# An antibody Fv against a methylated-DNA methyltransferase

A phenylalanine projected from a helix of the target into the antibody's loops, with a lysine beside it and acidic residues further along the helix. The target was the methylated-DNA--[protein]-cysteine S-methyltransferase of a candidate division Zixibacteria bacterium. All structures and binding outcomes described here were computed predictions, not measurements.

Target sequence: MKKIYFTEFDSGKWKIYLAASDKGVVKISYGASSKFDFFAWLEDKFPGYMFEKNDSRTSAYASNIKKYINGKIKKLDIPIDLQANGFTKKVLTKLKKVPYGKTVTYGELAAMAGNPRASRAAGTACSKNPIPLVIPCHRVIAAGGRIGKYGGGERLKRKLLENEGVLGLKD

Starting Fv: VH: EVQLQQSGPELEKPGASVKISCKASGYTFTDDYMNWVKQSNGKSLEWIGNIDPEDGEISYNQKFKGRATLTVDKSSSTAYMQLKSLTSEDSAVYYCARWILTILTFHYWGQGTTLTVSS VL: DIQMTQSPASLSASVGETVTITCRASKNIKRRLAWYQQKQGKSPQLLVYNAARRAEGVPSRFSGSGSGTQFSLKINSLQPEDFGSYYCQHISSSSSTFGGGTKLEIK

A model of the two together, with the target as the first chain:
Amino acid sequence: MKKIYFTEFDSGKWKIYLAASDKGVVKISYGASSKFDFFAWLEDKFPGYMFEKNDSRTSAYASNIKKYINGKIKKLDIPIDLQANGFTKKVLTKLKKVPYGKTVTYGELAAMAGNPRASRAAGTACSKNPIPLVIPCHRVIAAGGRIGKYGGGERLKRKLLENEGVLGLKD
Amino acid sequence: EVQLQQSGPELEKPGASVKISCKASGYTFTDDYMNWVKQSNGKSLEWIGNIDPEDGEISYNQKFKGRATLTVDKSSSTAYMQLKSLTSEDSAVYYCARWILTILTFHYWGQGTTLTVSS
Amino acid sequence: DIQMTQSPASLSASVGETVTITCRASKNIKRRLAWYQQKQGKSPQLLVYNAARRAEGVPSRFSGSGSGTQFSLKINSLQPEDFGSYYCQHISSSSSTFGGGTKLEIK
Repeated sequence: MKKIYFTEFDSGKWKIYLAASDKGVVKISYGASSKFDFFAWLEDKFPGYMFEKNDSRTSAYASNIKKYINGKIKKLDIPIDLQANGFTKKVLTKLKKVPYGKTVTYGELAAMAGNPRASRAAGTACSKNPIPLVIPCHRVIAAGGRIGKYGGGERLKRKLLENEGVLGLKD
Repeated sequence: EVQLQQSGPELEKPGASVKISCKASGYTFTDDYMNWVKQSNGKSLEWIGNIDPEDGEISYNQKFKGRATLTVDKSSSTAYMQLKSLTSEDSAVYYCARWILTILTFHYWGQGTTLTVSS
Repeated sequence: DIQMTQSPASLSASVGETVTITCRASKNIKRRLAWYQQKQGKSPQLLVYNAARRAEGVPSRFSGSGSGTQFSLKINSLQPEDFGSYYCQHISSSSSTFGGGTKLEIK
């Protein structure tokens, strides 16, 4: 029986759930997401797997994520096992390459993913990002310097961007 | 060993309130949702609602919203279901059930608490 | 809300026979369906979760199948201890719905 390992931990006021396969992190969720949504996503993507709480296999990932959220490190060099396909995979792959301290608009991200006319689809791909932080969807902003939506809530997005020196974004 | 031990039978009059307890042991109480289920006439099963013991978040079946109140006491690993404004339609067996999130289903059930509402 | 239509409501069968109980969901519920057995005077016991995954300790003569809107519980080679009631259940993040139940009587 194949396994997915998971853990939960706090970073400040954010409760974070993390899951990993033998290849790397498959899912990070936080903020408004429920425990149910985390496990439902795992069952959808890994039917027939056993989901095992395993802090020892996940502690290094959790530690690095805490440091990153708190601005103590600039890089999340964590292996991932990305469950995405099609245009979503293209978008998320390019998004992973957006450097610390830089932002792109949804239109720029769409162009990077090979379809400059697909900014709405790039936004949808970002909303489906299973591995935020490591795939830095907080670095994607709306046109006109507007901060845009974020699965972890606007406050976390601002904190992450402020850690990276990105200030003054509008609602 | 996982056990859910419910409080004993209740006899109430119409218009009263009742509070049923469910004490959990054998697992980390805050890991999984606690659910409450009504069984009428020894047959019909109805979900009342659930509560996340970690943060107190609750979902209610619309049918019971406003009449049922779910709470937990983390220190005693105990969940509670209060039902107010009782009528004879509330006579039933009430179960708590642990919703194990890693399998997305109820695996462990309490023994049931019989509530009789009569004048 | 999702409606779960379970059939038959009652069923009689002999020891050694094979029976099938069905549940239909009013909309696509993927594999989020469980099956329970309840003996008289006892609490429900999990048989199958995620549509087809047998719970620990459940005999292999019990099998679940289906996805989407159509689901079945099959009981091969009925034993005397299999009489009782059977329920399907759909679970979501904010609700749960049980089927109406099937009373299985052993001839």

Binder residues carry the prefix H: (heavy chain) or L: (light chain) and are numbered sequentially along each chain; target residues have no prefix. Each candidate was made from, and compared with, the parent sequence, meaning the best design up to that point.

## Candidate 1

The edit T to Y at position H:102, in CDR-H3, lowered predicted affinity. Threonine had rested against F6, F39 and F51, whereas tyrosine lost F51. An unfavorable approach of H:E54 to E8 also disappeared, without rescuing the candidate. The ring was probably too bulky for this aromatic cluster.

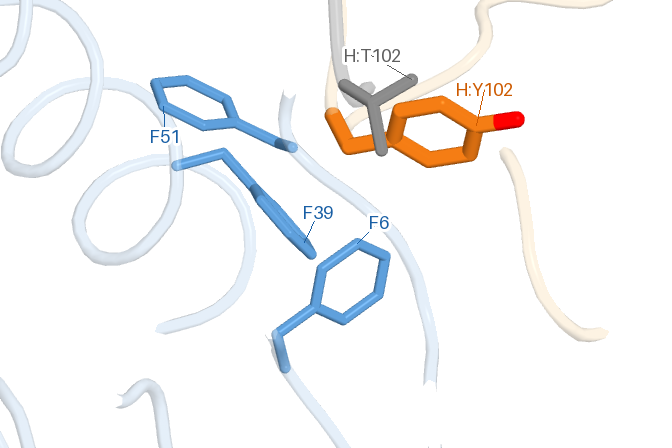
T to Y at position H:102, with the old side chain gray, the new one orange and target F6, F39 and F51 blue. The close-ups each come from a single predicted structure, whose polar contacts are dashed; a bond that most other predictions lack is treated as absent in the text.

## Candidate 2

With D to S at position H:31, in CDR-H1, predicted affinity was essentially unchanged. Aspartate had sat near the similarly charged E8, while serine only grazed K35. The repulsion apparently cost little, and aspartate stayed.

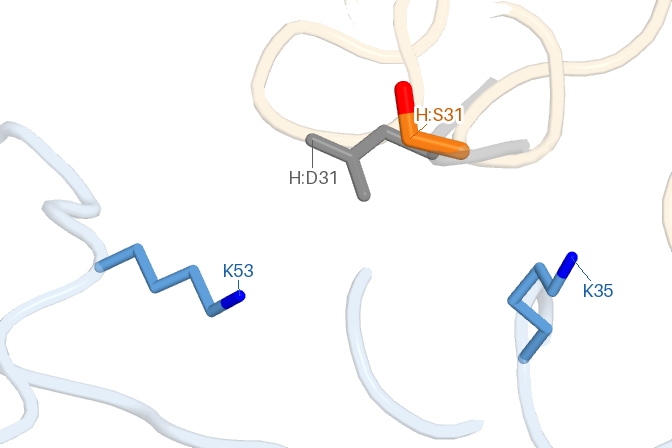
D to S at position H:31, with target K35 and K53.

## Candidate 3

I to P at position L:91, in CDR-L3, was expected to hurt severely. Isoleucine had only brushed F36, and the edited Fv could not be placed reliably on the target. So light a contact hardly explained the loss; proline, which restricts the backbone, may have distorted the loop.

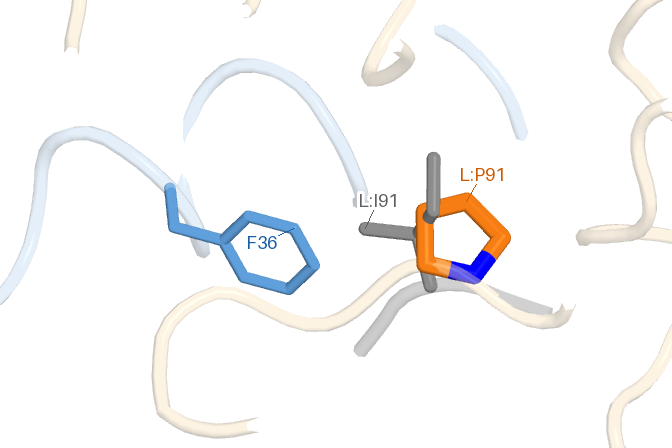
I to P at position L:91, with target F36.

## Candidate 4

After L to I at position H:104, in CDR-H3, the modelled interaction became far weaker. Leucine had nestled against F36, F39 and E43, but isoleucine yielded no dependable complex. Since the two are isomers, shape was the likely cause: branching next to the backbone may have fitted poorly against the helix.

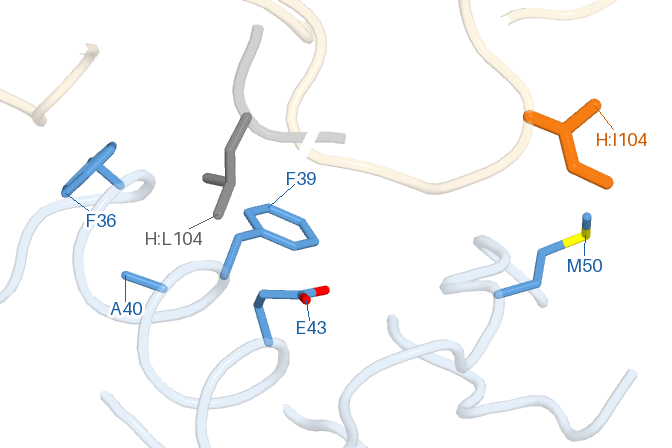
L to I at position H:104, overlaid on the parent's pose, with target F36, F39, A40 and E43.

## Candidate 5

This candidate combined Y to F at position H:33, R to E at position L:53 and S to I at position L:93, and was expected to be a much weaker binder. Previously, H:Y33 had skimmed S34, K35 and F36, and L:S93 had leaned on F36. L:R53, in CDR-L2, had contacted M1 and hydrogen-bonded to the backbone of G48 and Y49.

No convincing arrangement emerged for the candidate. Glutamate cannot replace arginine as a hydrogen-bond donor, although the loss could not be assigned to any single edit.

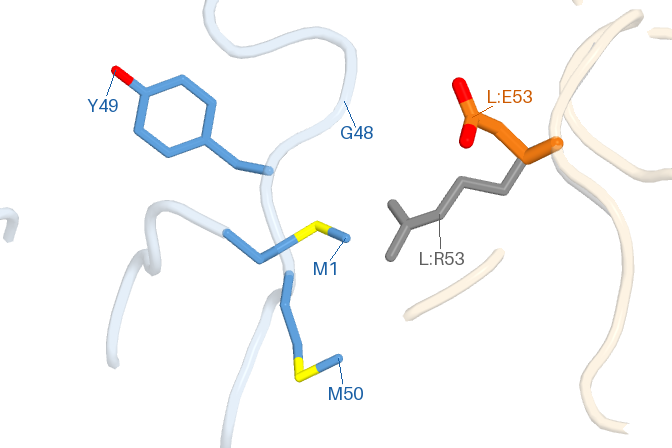
R to E at position L:53, overlaid on the parent's pose, with target M1, G48 and Y49.

## Candidate 6

Together, T to E at position H:30, R to V at position L:53 and S to A at position L:93 were expected to reduce affinity. H:E30 preserved the backbone hydrogen bond to K35, and L:A93 still met F36, but L:V53 let go of M1, G48 and Y49. Losing arginine was a plausible cause, consistent with candidate 5, though neither candidate isolated it.

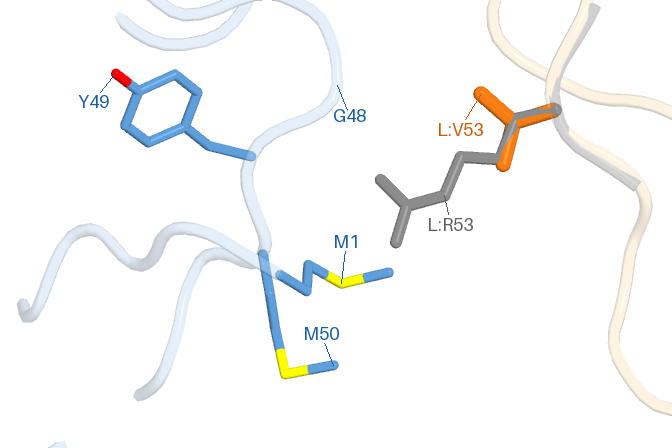
R to V at position L:53, with target M1, G48 and Y49.

## Candidate 7

The edits were T to S at position H:105, S to G at position L:92 and S to G at position L:93. Predicted affinity was higher, and all three entered the parent sequence.

The contacts did not explain the gain. Position H:105 still had no stable partner, L:92 remained at the fringe of F36, and L:93 loosened against that ring. Smaller residues may have let the loops settle more comfortably.

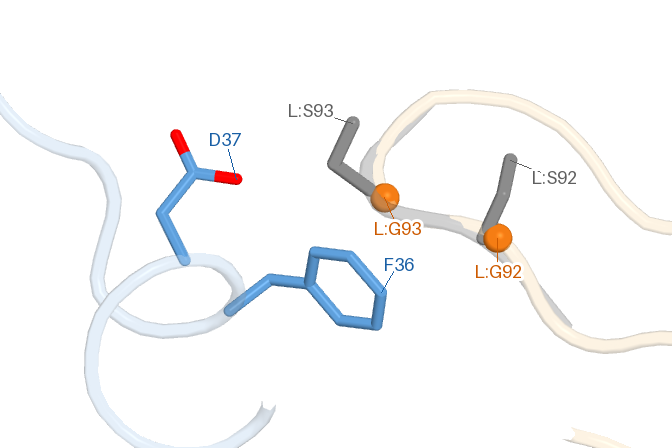
S to G at positions L:92 and L:93, with target F36 and D37.

## Candidate 8

D to E at position H:31, D to Y at position H:52 and R to H at position L:32 made the modelled interaction much weaker. H:D31 had only grazed K35, but H:D52 had formed a salt bridge with it. L:R32 had paired with D44 while lying against A40 and hydrogen-bonding to its backbone.

The candidate had no reliable binding pose. Removing charge pairs at both ends of the helical site offered a likely explanation.

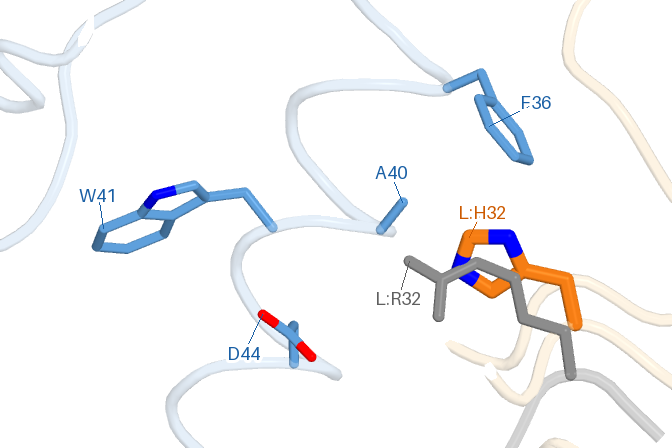
R to H at position L:32, with target F36, A40, W41 and D44.

## Candidate 9

E to K at position H:57, in CDR-H2, was expected to enhance affinity and was carried forward. Glutamate had made no lasting contact, whereas lysine just reached G31, and H:D52 now fitted closely against K35. The benefit may have been indirect, with a positive charge easing repulsion within an acidic loop.

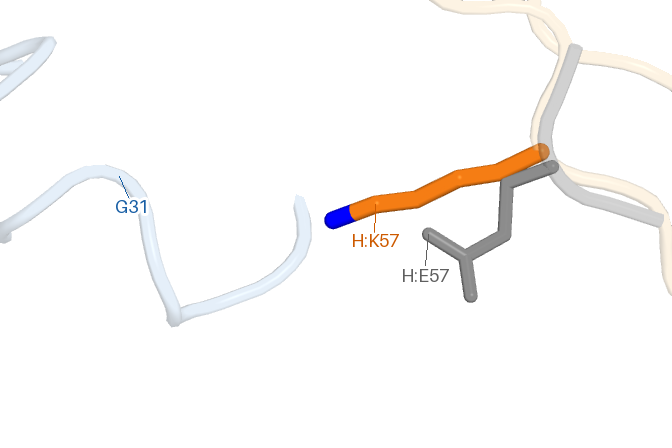
E to K at position H:57, with target G31.

## Candidate 10

With L to F at position H:101, in CDR-H3, predicted affinity was lower. Phenylalanine kept leucine's contacts with K35 and F39 and added F36. However, H:Y33 and H:D52 lost their close fit against K35, and the backbone hydrogen bond to that lysine shifted from H:T30 to H:D31. The larger ring seemed to gain its contact at its neighbors' expense.

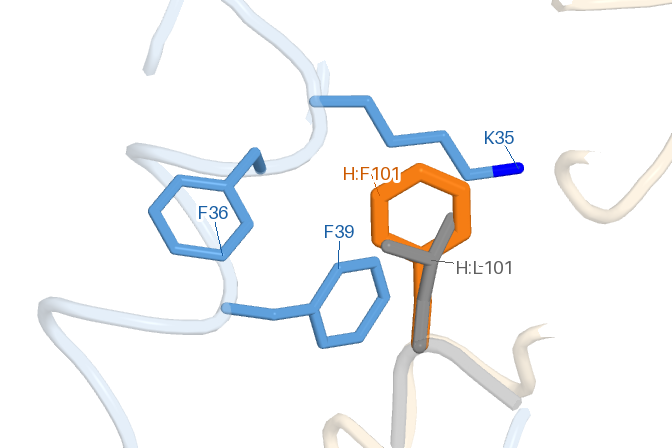
L to F at position H:101, with target K35, F36 and F39.

## Candidate 11

R to H at position L:31, in CDR-L1, was expected to hurt. In the parent sequence, arginine formed a salt bridge with E43 and a hydrogen bond to its backbone. Histidine held no persistent contact, presumably because it is shorter and mostly uncharged.

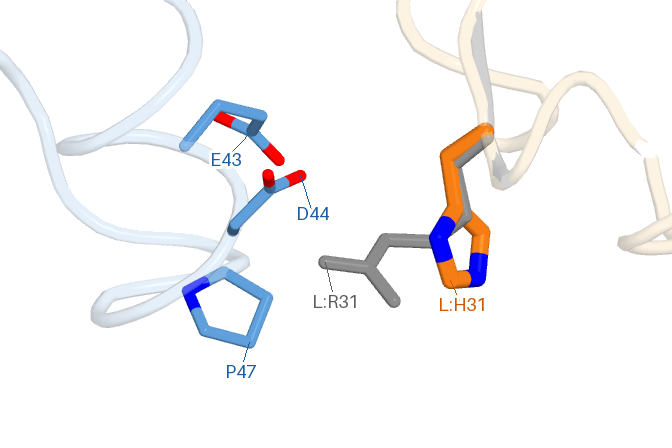
R to H at position L:31, with target E43, D44 and P47.

## Candidate 12

W to L at position H:99, in CDR-H3, strengthened the modelled interaction, and this candidate became the parent sequence. Leucine lay against F36 as tryptophan had. H:Y33 and H:L101 now closed on that ring too, although H:D52 fitted less snugly against K35. A smaller hydrophobic side chain probably left room for others to gather around F36.

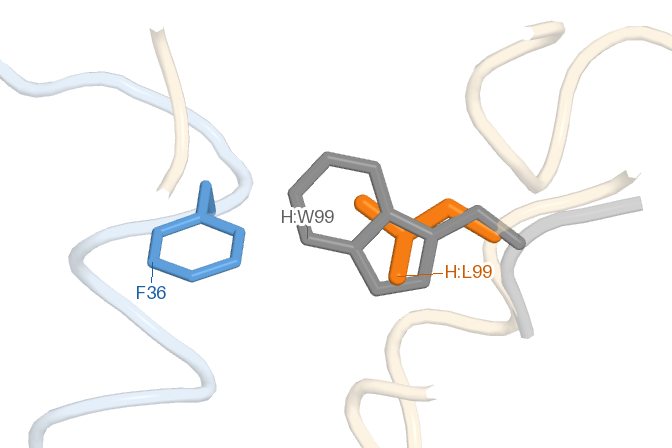
W to L at position H:99, with target F36.

## Candidate 13

Carrying D to E at position H:52, R to F at position L:32 and G to Y at position L:93, this candidate was expected to be a weaker binder. H:E52 lost the salt bridge to K35, which also lost its hydrogen bond with H:T30 and its close contact with H:Y33. L:F32 touched A40 and E43 but gave up the D44 salt bridge and the hydrogen bond to A40. New contacts from L:Y93 to S34 and F36 apparently could not offset these losses.

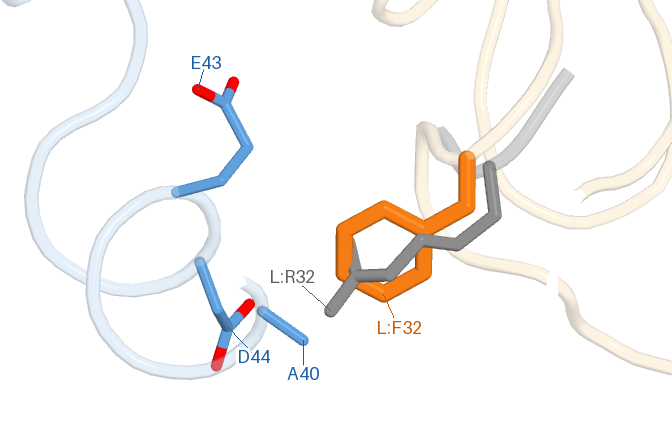
R to F at position L:32, with target A40, E43 and D44.

## Candidate 14

G to Q at position L:93 left predicted affinity about level, so glycine remained. Glutamine lay against S34 and F36, where glycine had scarcely reached F36. The cost of ordering a flexible side chain may have cancelled the added contact.

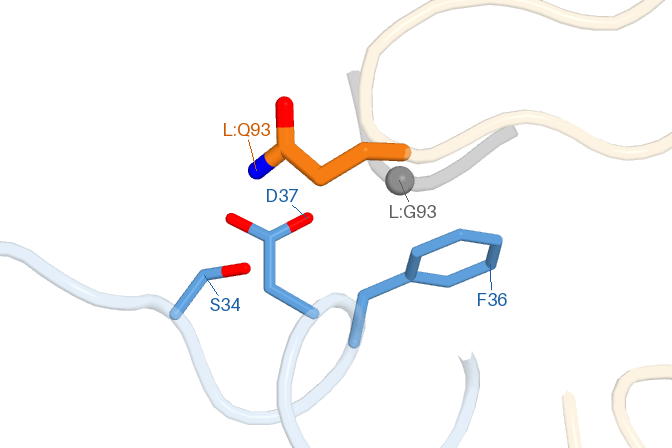
G to Q at position L:93, with target S34, F36 and D37.

## Candidate 15

D to N at position H:55, H to K at position H:107 and G to S at position L:93 were together expected neither to help nor to hurt, and were not kept. Neither heavy-chain position engaged the target steadily, before or after. Serine restored closer contact with F36, and H:E54 settled against K35, but again more contact brought no evident benefit.

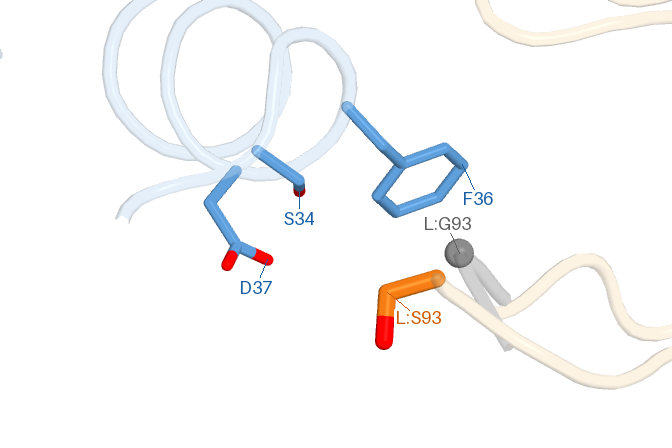
G to S at position L:93, with target S34, F36 and D37.

## Candidate 16

After D to I at position H:31, the modelled interaction was much the same, and the parent sequence stood. Isoleucine removed the negative charge near E8 and only brushed K35. Like serine in candidate 2, it suggested a tolerant position at the rim.

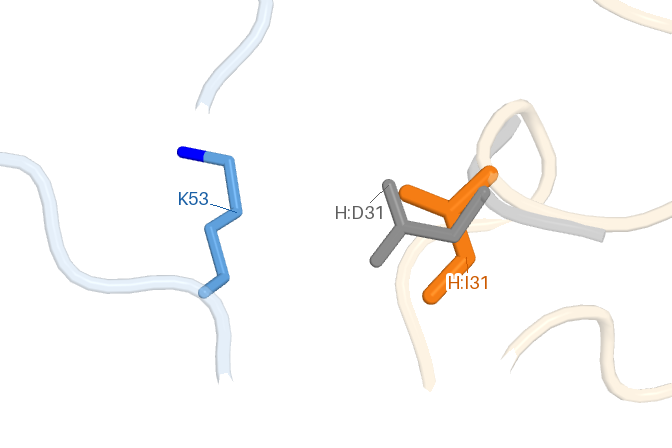
D to I at position H:31, with target K53.

## Candidate 17

L to M at position H:104 made little difference to predicted affinity and was not adopted. Methionine kept F36 but exchanged F39 and E43 for A40, while L:R31 lost its hydrogen bond to the E43 backbone. An unbranched, flexible chain could perhaps adapt where isoleucine could not.

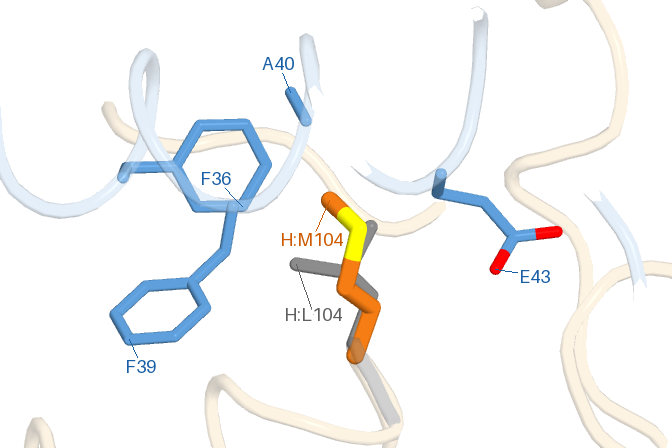
L to M at position H:104, with target F36, F39, A40 and E43.

## What the predictions favored

Candidate 12 was the best design, with far higher predicted affinity than the starting Fv. It carried E to K at position H:57, W to L at position H:99, T to S at position H:105, and S to G at positions L:92 and L:93.

Final Fv: VH: EVQLQQSGPELEKPGASVKISCKASGYTFTDDYMNWVKQSNGKSLEWIGNIDPEDGKISYNQKFKGRATLTVDKSSSTAYMQLKSLTSEDSAVYYCARLILTILSFHYWGQGTTLTVSS VL: DIQMTQSPASLSASVGETVTITCRASKNIKRRLAWYQQKQGKSPQLLVYNAARRAEGVPSRFSGSGSGTQFSLKINSLQPEDFGSYYCQHIGGSSSTFGGGTKLEIK

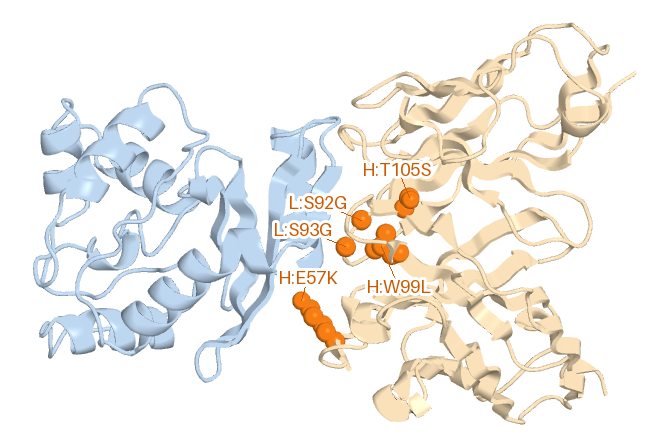
The final complex, with the target pale blue, the binder pale orange and side chains that differ from the start as orange spheres.

The predictions favored a closely fitted hydrophobic center. H:Y33, H:L99, H:L101, H:L104 and L:I91 surrounded F36, while the compact H:T102 met F6, F39 and F51. Leucine at H:99 and H:101, and threonine at H:102, fared better than the aromatic alternatives tried. Position H:104 accepted leucine or methionine.

Around this center, they favored complementary charges: acidic H:D52 and H:E54 facing K35, and basic L:K30, L:R31 and L:R32 facing E43 and D44. Of these, only L:R31 was tested alone, and support for arginine at L:53 likewise came from combined edits. Lysine was preferred to glutamate at H:57, while H:31 and L:93 allowed some variety.

The edits to avoid, by these predictions, were proline at L:91, isoleucine at H:104, and those that broke the flanking salt bridges or crowded the center with larger rings.